# Mutating a minibinder against a Campylobacter lipid A palmitoyltransferase

The binder covered a largely hydrophobic surface of Campylobacter phospholipid:lipid A palmitoyltransferase, made up of the target's N-terminal helix and an aromatic-rich loop leading into a strand. All structures and changes in binding came from computation, not experiment.

Target sequence: MVRKIFLFVLLLSSIFADEDFLTTLKKEFIKAKDEGKPALIIPINTWHNRWFYDDEHLSRYNEKPLGLGFAQWISEEKINYGLFGIVFNDSNYHLQTMFGYIKHYHLNDDVVKFSLGYIVGLTQRKEYWYIPIPLPLPSASLSYKKLAVQFAYVPGVKNNGNVLFSWISWTF

Starting binder, 65 residues in three helices: SKKEFVKAYARIALKVAREHGDDPEEVKEFEELVNETLEEVDESPEDEVALVFARFLQELLEFHQ

The two are predicted to dock like this:
């Protein structure tokens, strides 16, 4: 709760202060824009962590995010990274956007790949006046050829945040 | 620079809040936060600006719409 908010502040300040990380991120984002393979993104689910949500809040929140997005992926032997954008129906049935950068590190070397990584993105929600808010998020991916099922976890406090987003990525 | 970026972000955030805010008192409270942040950025050494920005974002996330 307070510690999680404090860790968010520390993480953001560390990222914003790290010129080498930001330089690499910018280069890879531009490379994904210029050379990446296009993909369609279809959101699957927004799972609200039942450990942090009471029944009253859960009954009101949308967990079926109708939406659509795109990505452009650069795939290498040990990593997969790219840019993405998505528009979807959020927990309060309002329009939400998210745009940014994803990087996944492959944990195995097989036809079905499991990966862990992170997102650095900007999100816009009605609840924050659609101000683009930077969000660093942990991410995972399970991929087979052109198909991936990918995940991001939004940490938070009781009845706020602590949501697991999942989506499909189909590379053309 | 980081100072110029943070000040520009805060000013844009206030402009957006004025355009989308339903509650004038809430928008006024946010304006006060933005003004405080602009002053804090000007008074801070360059290596502390990232923390000022992160704190501003945390306070923004605490507003409800």
């Amino acid at each position: 709760m307070v510690r999680k908010i404090f860790l968010f502040v520390l993480l953001l300040s560390s990222i914003f202060a790290d010129e080498d990380f930001l330089t690499t991120l910018k280069k890879e984002f531009i490379k994904a824009k210029d050379e990446g393979k296009p993909a369609l993104i279809i959101p699957i689910n927004t799972w609200h962590n039942r450990w942090f949500y009471d029944d009253e809040h859960l009954s009101r929140y949308n967990e079926k995010p109708l939406g659509l997005g795109f990505a452009q992926w650069i795939s290498e032997e040990k990593i997969n990274y790219g840019l993405f954008g998505i528009v979807f129906n959020d927990s309060n049935y309002h329009l939400q956007t998210m745009f940014g950068y994803i990087k996944h590190y492959h944990l195995n070397d097989d036809v079905v790949k499991f990966s862990l990584g992170y997102i650095v993105g900007l999100t816009q929600r009605k609840e924050y006046w659609y101000i683009p808010i930077p969000l660093p998020l942990p991410s995972a991916s399970l991929s087979y050829k052109k198909l991936a099922v990918q995940f991001a976890y939004v940490p938070g406090v009781k009845n706020n945040g602590n949501v697991l987003f999942s989506w499909i990525s189909w590379t053309f | 620079s980081k100072k110029e970026f943070v000040k520009a972000y805060a000013r844009i955030a206030l402009k957006v809040a004025r355009e989308h805010g339903d509650d004038p008192e809430e928008v006024k409270e946010f304006e006060e936060l933005v003004n405080e942040t602009l002053e804090e950025v000007d008074e801070s050494p360059e290596d502390e600006v990232a923390l000022v920005f992160a704190r501003f974002l945390q306070e923004l996330l605490e507003f409800h719409q």

Each trial mutated the parent, the best design up to that point, and was compared with it.

## 1. F30W

F30, in binder helix 2, lay against target W129 and I131. Replacing it with tryptophan was predicted to be deleterious. The variant could not be placed reliably on the target, perhaps because the larger indole did not fit the space phenylalanine had filled.

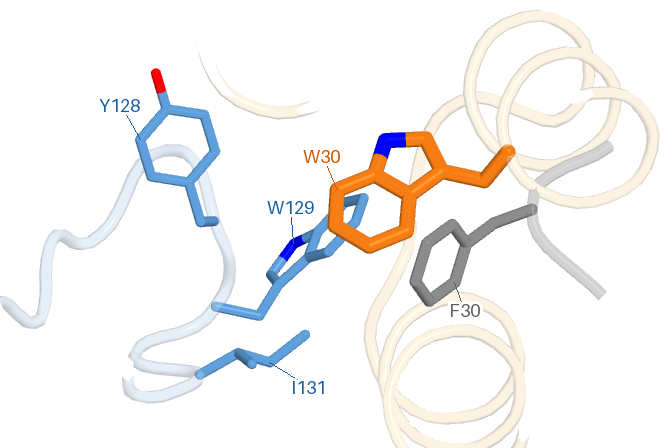
F30W near target Y128, W129 and I131, with the old side chain gray, the new one orange and target residues blue. These views use one predicted model apiece and draw its polar contacts as dashes; the text goes by what most predictions agree on, which may be fewer bonds.

## 2. A17V

The methyl group of A17, in binder helix 1, touched target W129. Valine was predicted to be neutral and was not kept. It held that contact, but binder H20 lost target W129 and binder F30 lost target I131, so the added bulk may have displaced its neighbors.

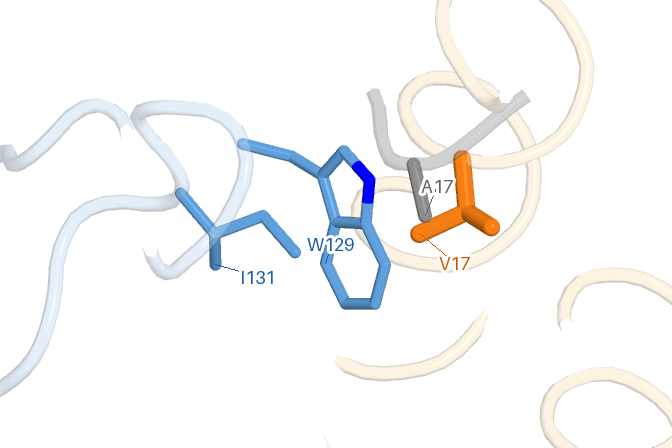
A17V beside target W129 and I131.

## 3. E26K

E26, in binder helix 2, rested on target W129. Reversing its charge was computed to be favorable, and this variant became the parent.

Lysine stayed on W129, now joined by binder V27 and H64. Farther away, binder K2 gained a hydrogen bond to the backbone of target F16, while binder L57 lost target L12. A long, positively charged side chain plausibly suited the electron-rich indole better than a carboxylate did.

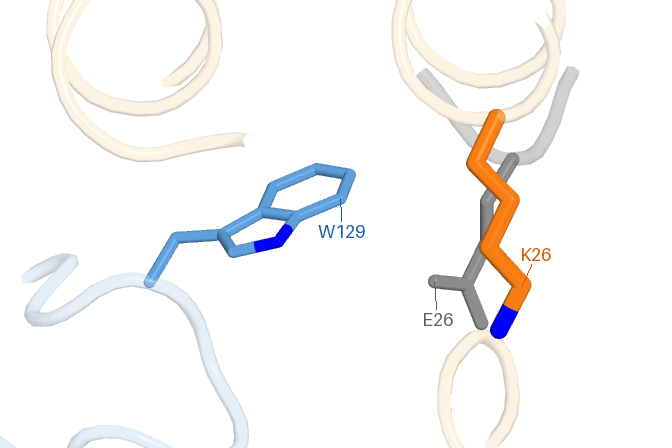
E26K next to target W129.

## 4. E59Q

E59, in binder helix 3, had no lasting contact with the target. The score could not separate the glutamine variant from the parent, which stayed. Q59 also remained off the interface, so this charge appeared to matter little.

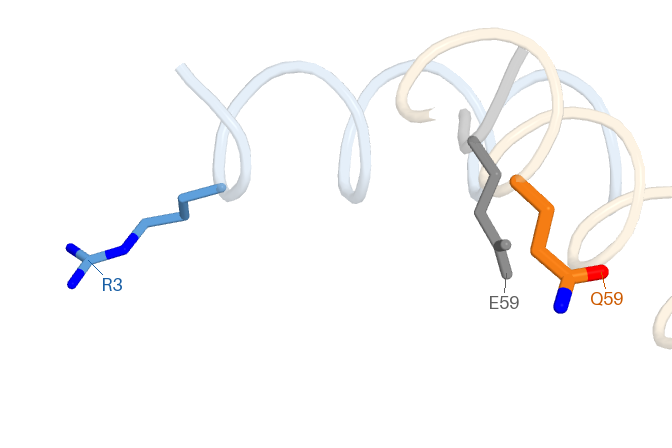
E59Q with target R3.

## 5. A50L

A50, in binder helix 3, sat against target F16 and A17. The leucine variant was inferior by the score.

L50 touched only F16. Binder Y9 gained target P134, but binder V6 lost F16, and binder K2 lost both its backbone hydrogen bond there and its salt bridge with target E19. Leucine's length may have pushed the target helix away from binder helix 1.

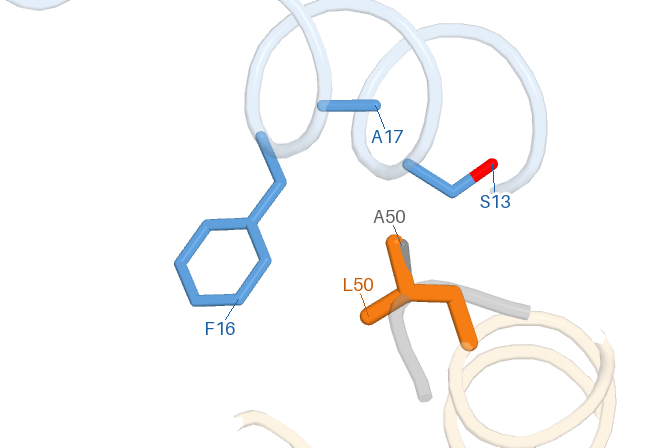
A50L facing target S13, F16 and A17.

## 6. Y9V

Y9, in binder helix 1, formed a hydrogen bond to the backbone of target P132. Valine was predicted to be strongly deleterious, and no dependable binding arrangement emerged. It had neither tyrosine's reach nor its hydroxyl, and the loss of either could have been responsible.

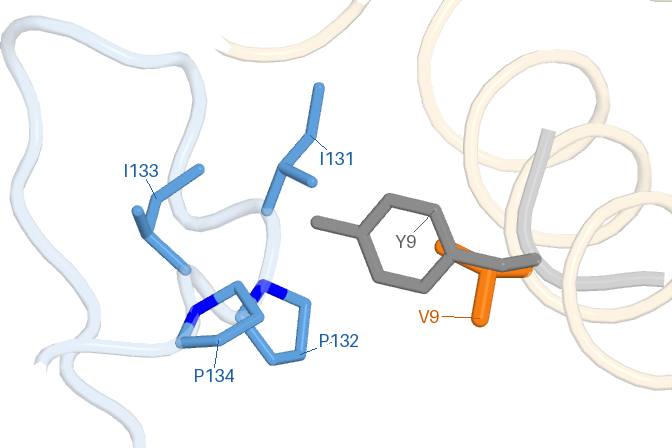
Y9V, overlaid on the parent's pose, with target I131, P132, I133 and P134.

## 7. H64L

H64, near the end of binder helix 3, touched target E127, Y128 and W129. Leucine was superior by the score and was carried forward alongside E26K.

L64 kept Y128 and W129, and binder V16 gained target Y130, although binder A13, F30 and L61 lost contacts with this stretch of the target. An aliphatic side chain probably fitted against the aromatic pair better than a polar imidazole.

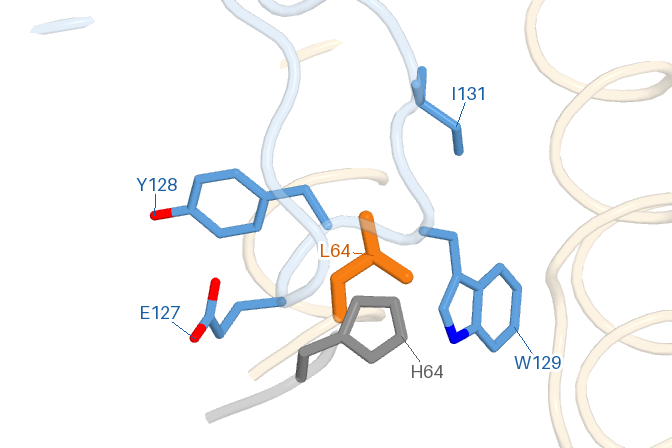
H64L among target E127, Y128, W129 and I131.

## 8. H20N

H20, in binder helix 1, leaned on target W129 and Y130. Asparagine was predicted to be neutral, leaving the parent in place. N20 still touched W129 and formed a hydrogen bond to its backbone. However, binder residues 16 and 20 both lost target Y130, and binder L60 lost target I131, which may have canceled the gain.

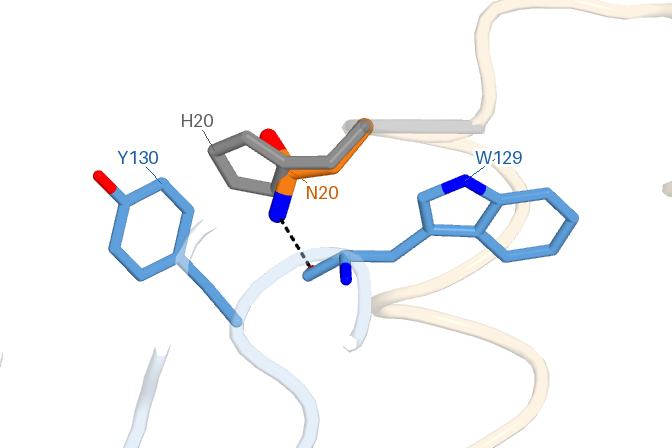
H20N alongside target W129 and Y130.

## 9. F63L

F63, in binder helix 3, contacted target W129. Shrinking it to leucine was computed to be favorable, and the mutation joined the parent.

L63 made no persistent target contact, but D22, in a binder loop, gained a hydrogen bond to W129. Removing the phenyl ring may have let the tryptophan settle within reach of that aspartate.

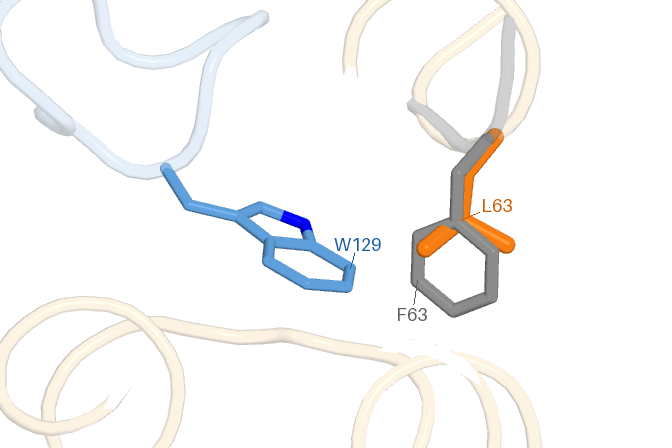
F63L near target W129.

## 10. E62L

E62, in binder helix 3, only grazed target I5. Leucine was predicted to be neutral and was set aside. It made fuller contact with I5, but extra hydrophobic surface at this apparently peripheral spot seemed to add little.

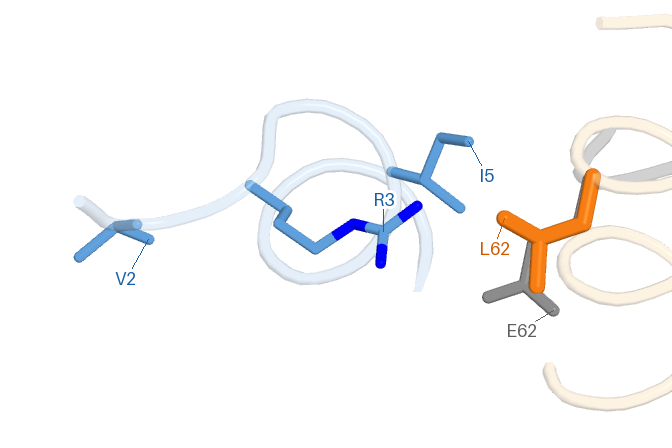
E62L with target V2, R3 and I5.

## 11. V16N

Binder V16, in helix 1, lay against target Y130 and I131. The asparagine variant was level with the parent by the score and did not replace it. N16 kept both contacts, while binder A13 regained target I131 and binder F30 regained target W129. The position evidently tolerated a small polar side chain.

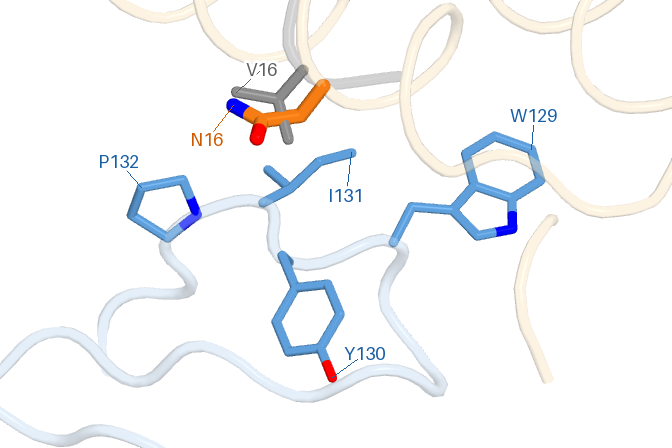
V16N beside target W129, Y130, I131 and P132.

## 12. L64Y

Binder L64 rested against target Y128 and W129. Tyrosine was computed to be strongly unfavorable.

Y64 retained both partners and binder L61 regained target Y128, but binder V16 lost target Y130 and binder K2 lost its hydrogen bond to target F16. These shifts did not readily explain so large a drop. Since histidine had also trailed leucine, rigid rings with polar groups may have fitted poorly here.

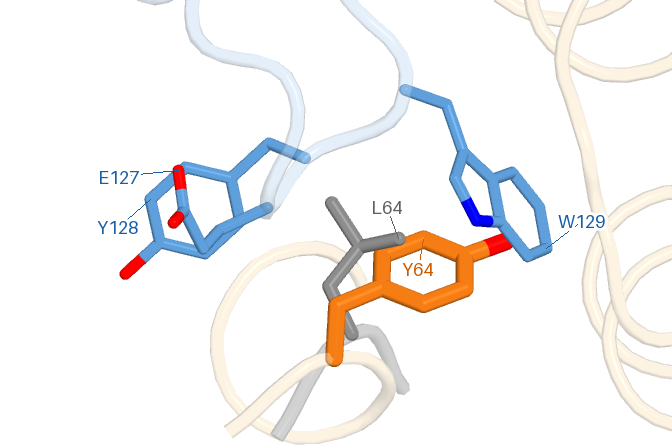
L64Y against target E127, Y128 and W129.

## 13. L60M

L60, in binder helix 3, touched target I131. Methionine was predicted to be neutral and was not adopted. It preserved the contact, and binder L63 now reached target W129. Either flexible nonpolar side chain seemed adequate against the isoleucine.

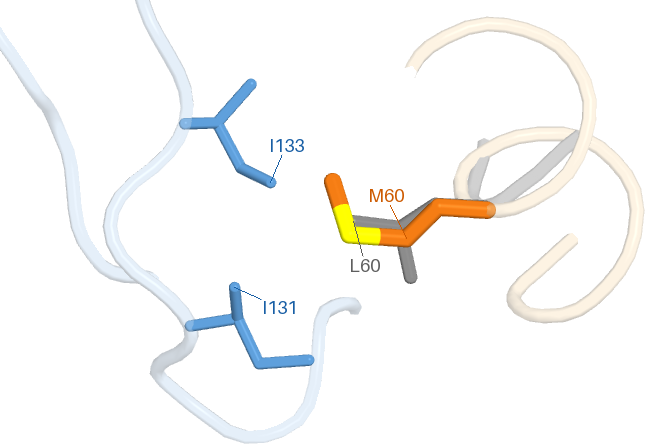
L60M with target I131 and I133.

## 14. A50V

Binder A50 still faced target F16 and A17. With valine there the score hardly moved, and alanine stayed.

V50 added target S13, while binder A54, L57 and Q58 lost target S13, P134 and V9, respectively. Taken with A50L, this suggested room for a short branched side chain but not a longer one.

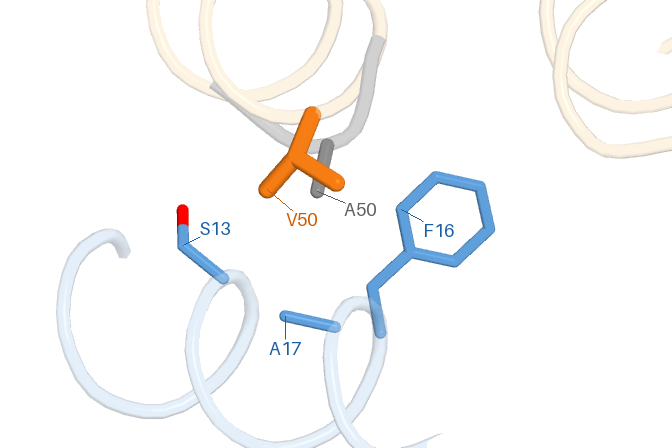
A50V opposite target S13, F16 and A17.

## 15. R55V

R55, in binder helix 3, made only glancing contact with target V9. Valine was predicted to be neutral, so the parent was retained. V55 was just as marginal a partner for V9, consistent with a position at the rim of the interface.

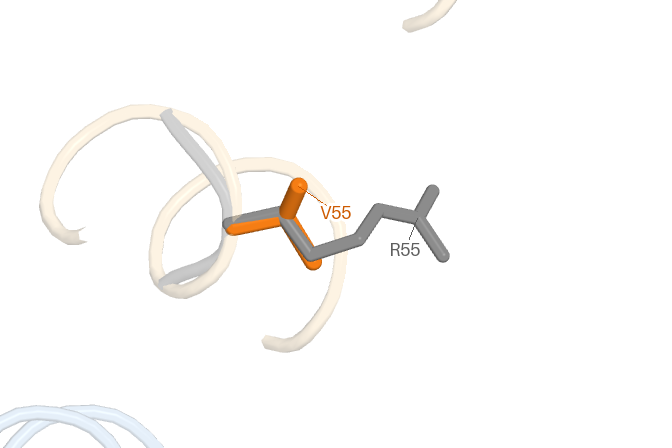
R55V, with no target residue near enough to be drawn.

## 16. K26W

Binder K26 lay against target W129. The tryptophan variant was far inferior by the score.

W26 touched both W129 and I131 of the target, but binder V27 lost W129 and binder A17 switched from W129 to I131. The bulky indole probably disturbed the pocket around the target's tryptophan, and like the original glutamate it lacked lysine's positive charge.

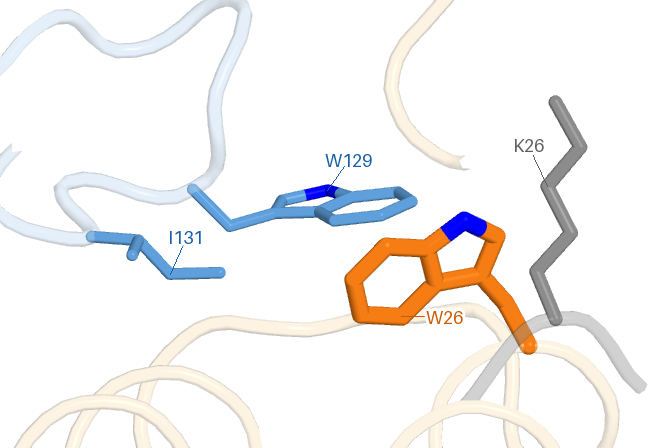
K26W next to target W129 and I131.

## The final design and what the target wanted

The best design was the one from trial 9, carrying E26K+F63L+H64L. It was far superior to the start by the score, and its interface was predicted with confidence.

Final sequence: SKKEFVKAYARIALKVAREHGDDPEKVKEFEELVNETLEEVDESPEDEVALVFARFLQELLELLQ

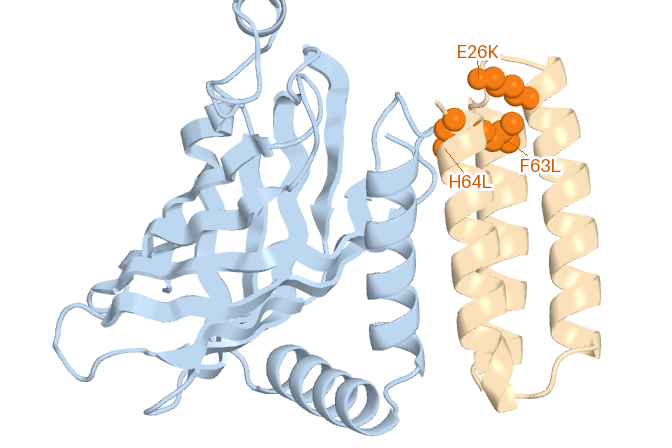
The final complex, target in pale blue and binder in pale orange, with side chains that differ from the start shown as orange spheres.

The predictions favored a close but uncrowded fit around target W129, which was surrounded by binder A17, H20, D22, K26, V27 and L64. They preferred lysine at binder position 26 and leucine at 63 and 64, with D22 supplying a hydrogen bond. Along the neighboring stretch, they favored keeping binder F30 against target I131 and binder Y9 bonded to the backbone of target P132. Binder position 60 accepted leucine or methionine, and 16 and 20 tolerated asparagine.

On the target helix, F16 was enclosed by binder K2, F5, V6, A50 and F53, with K2 also pairing with target E19. Binder A54, Q58 and L61 covered the helix toward its N-terminus. Of these positions only 50 was varied, and the predictions favored keeping it small, as alanine or valine.

The changes to avoid were tryptophan at binder position 26 or 30, tyrosine at 64, leucine at 50 and valine at 9. Mutations at the peripheral positions 55, 59 and 62 brought no predicted benefit.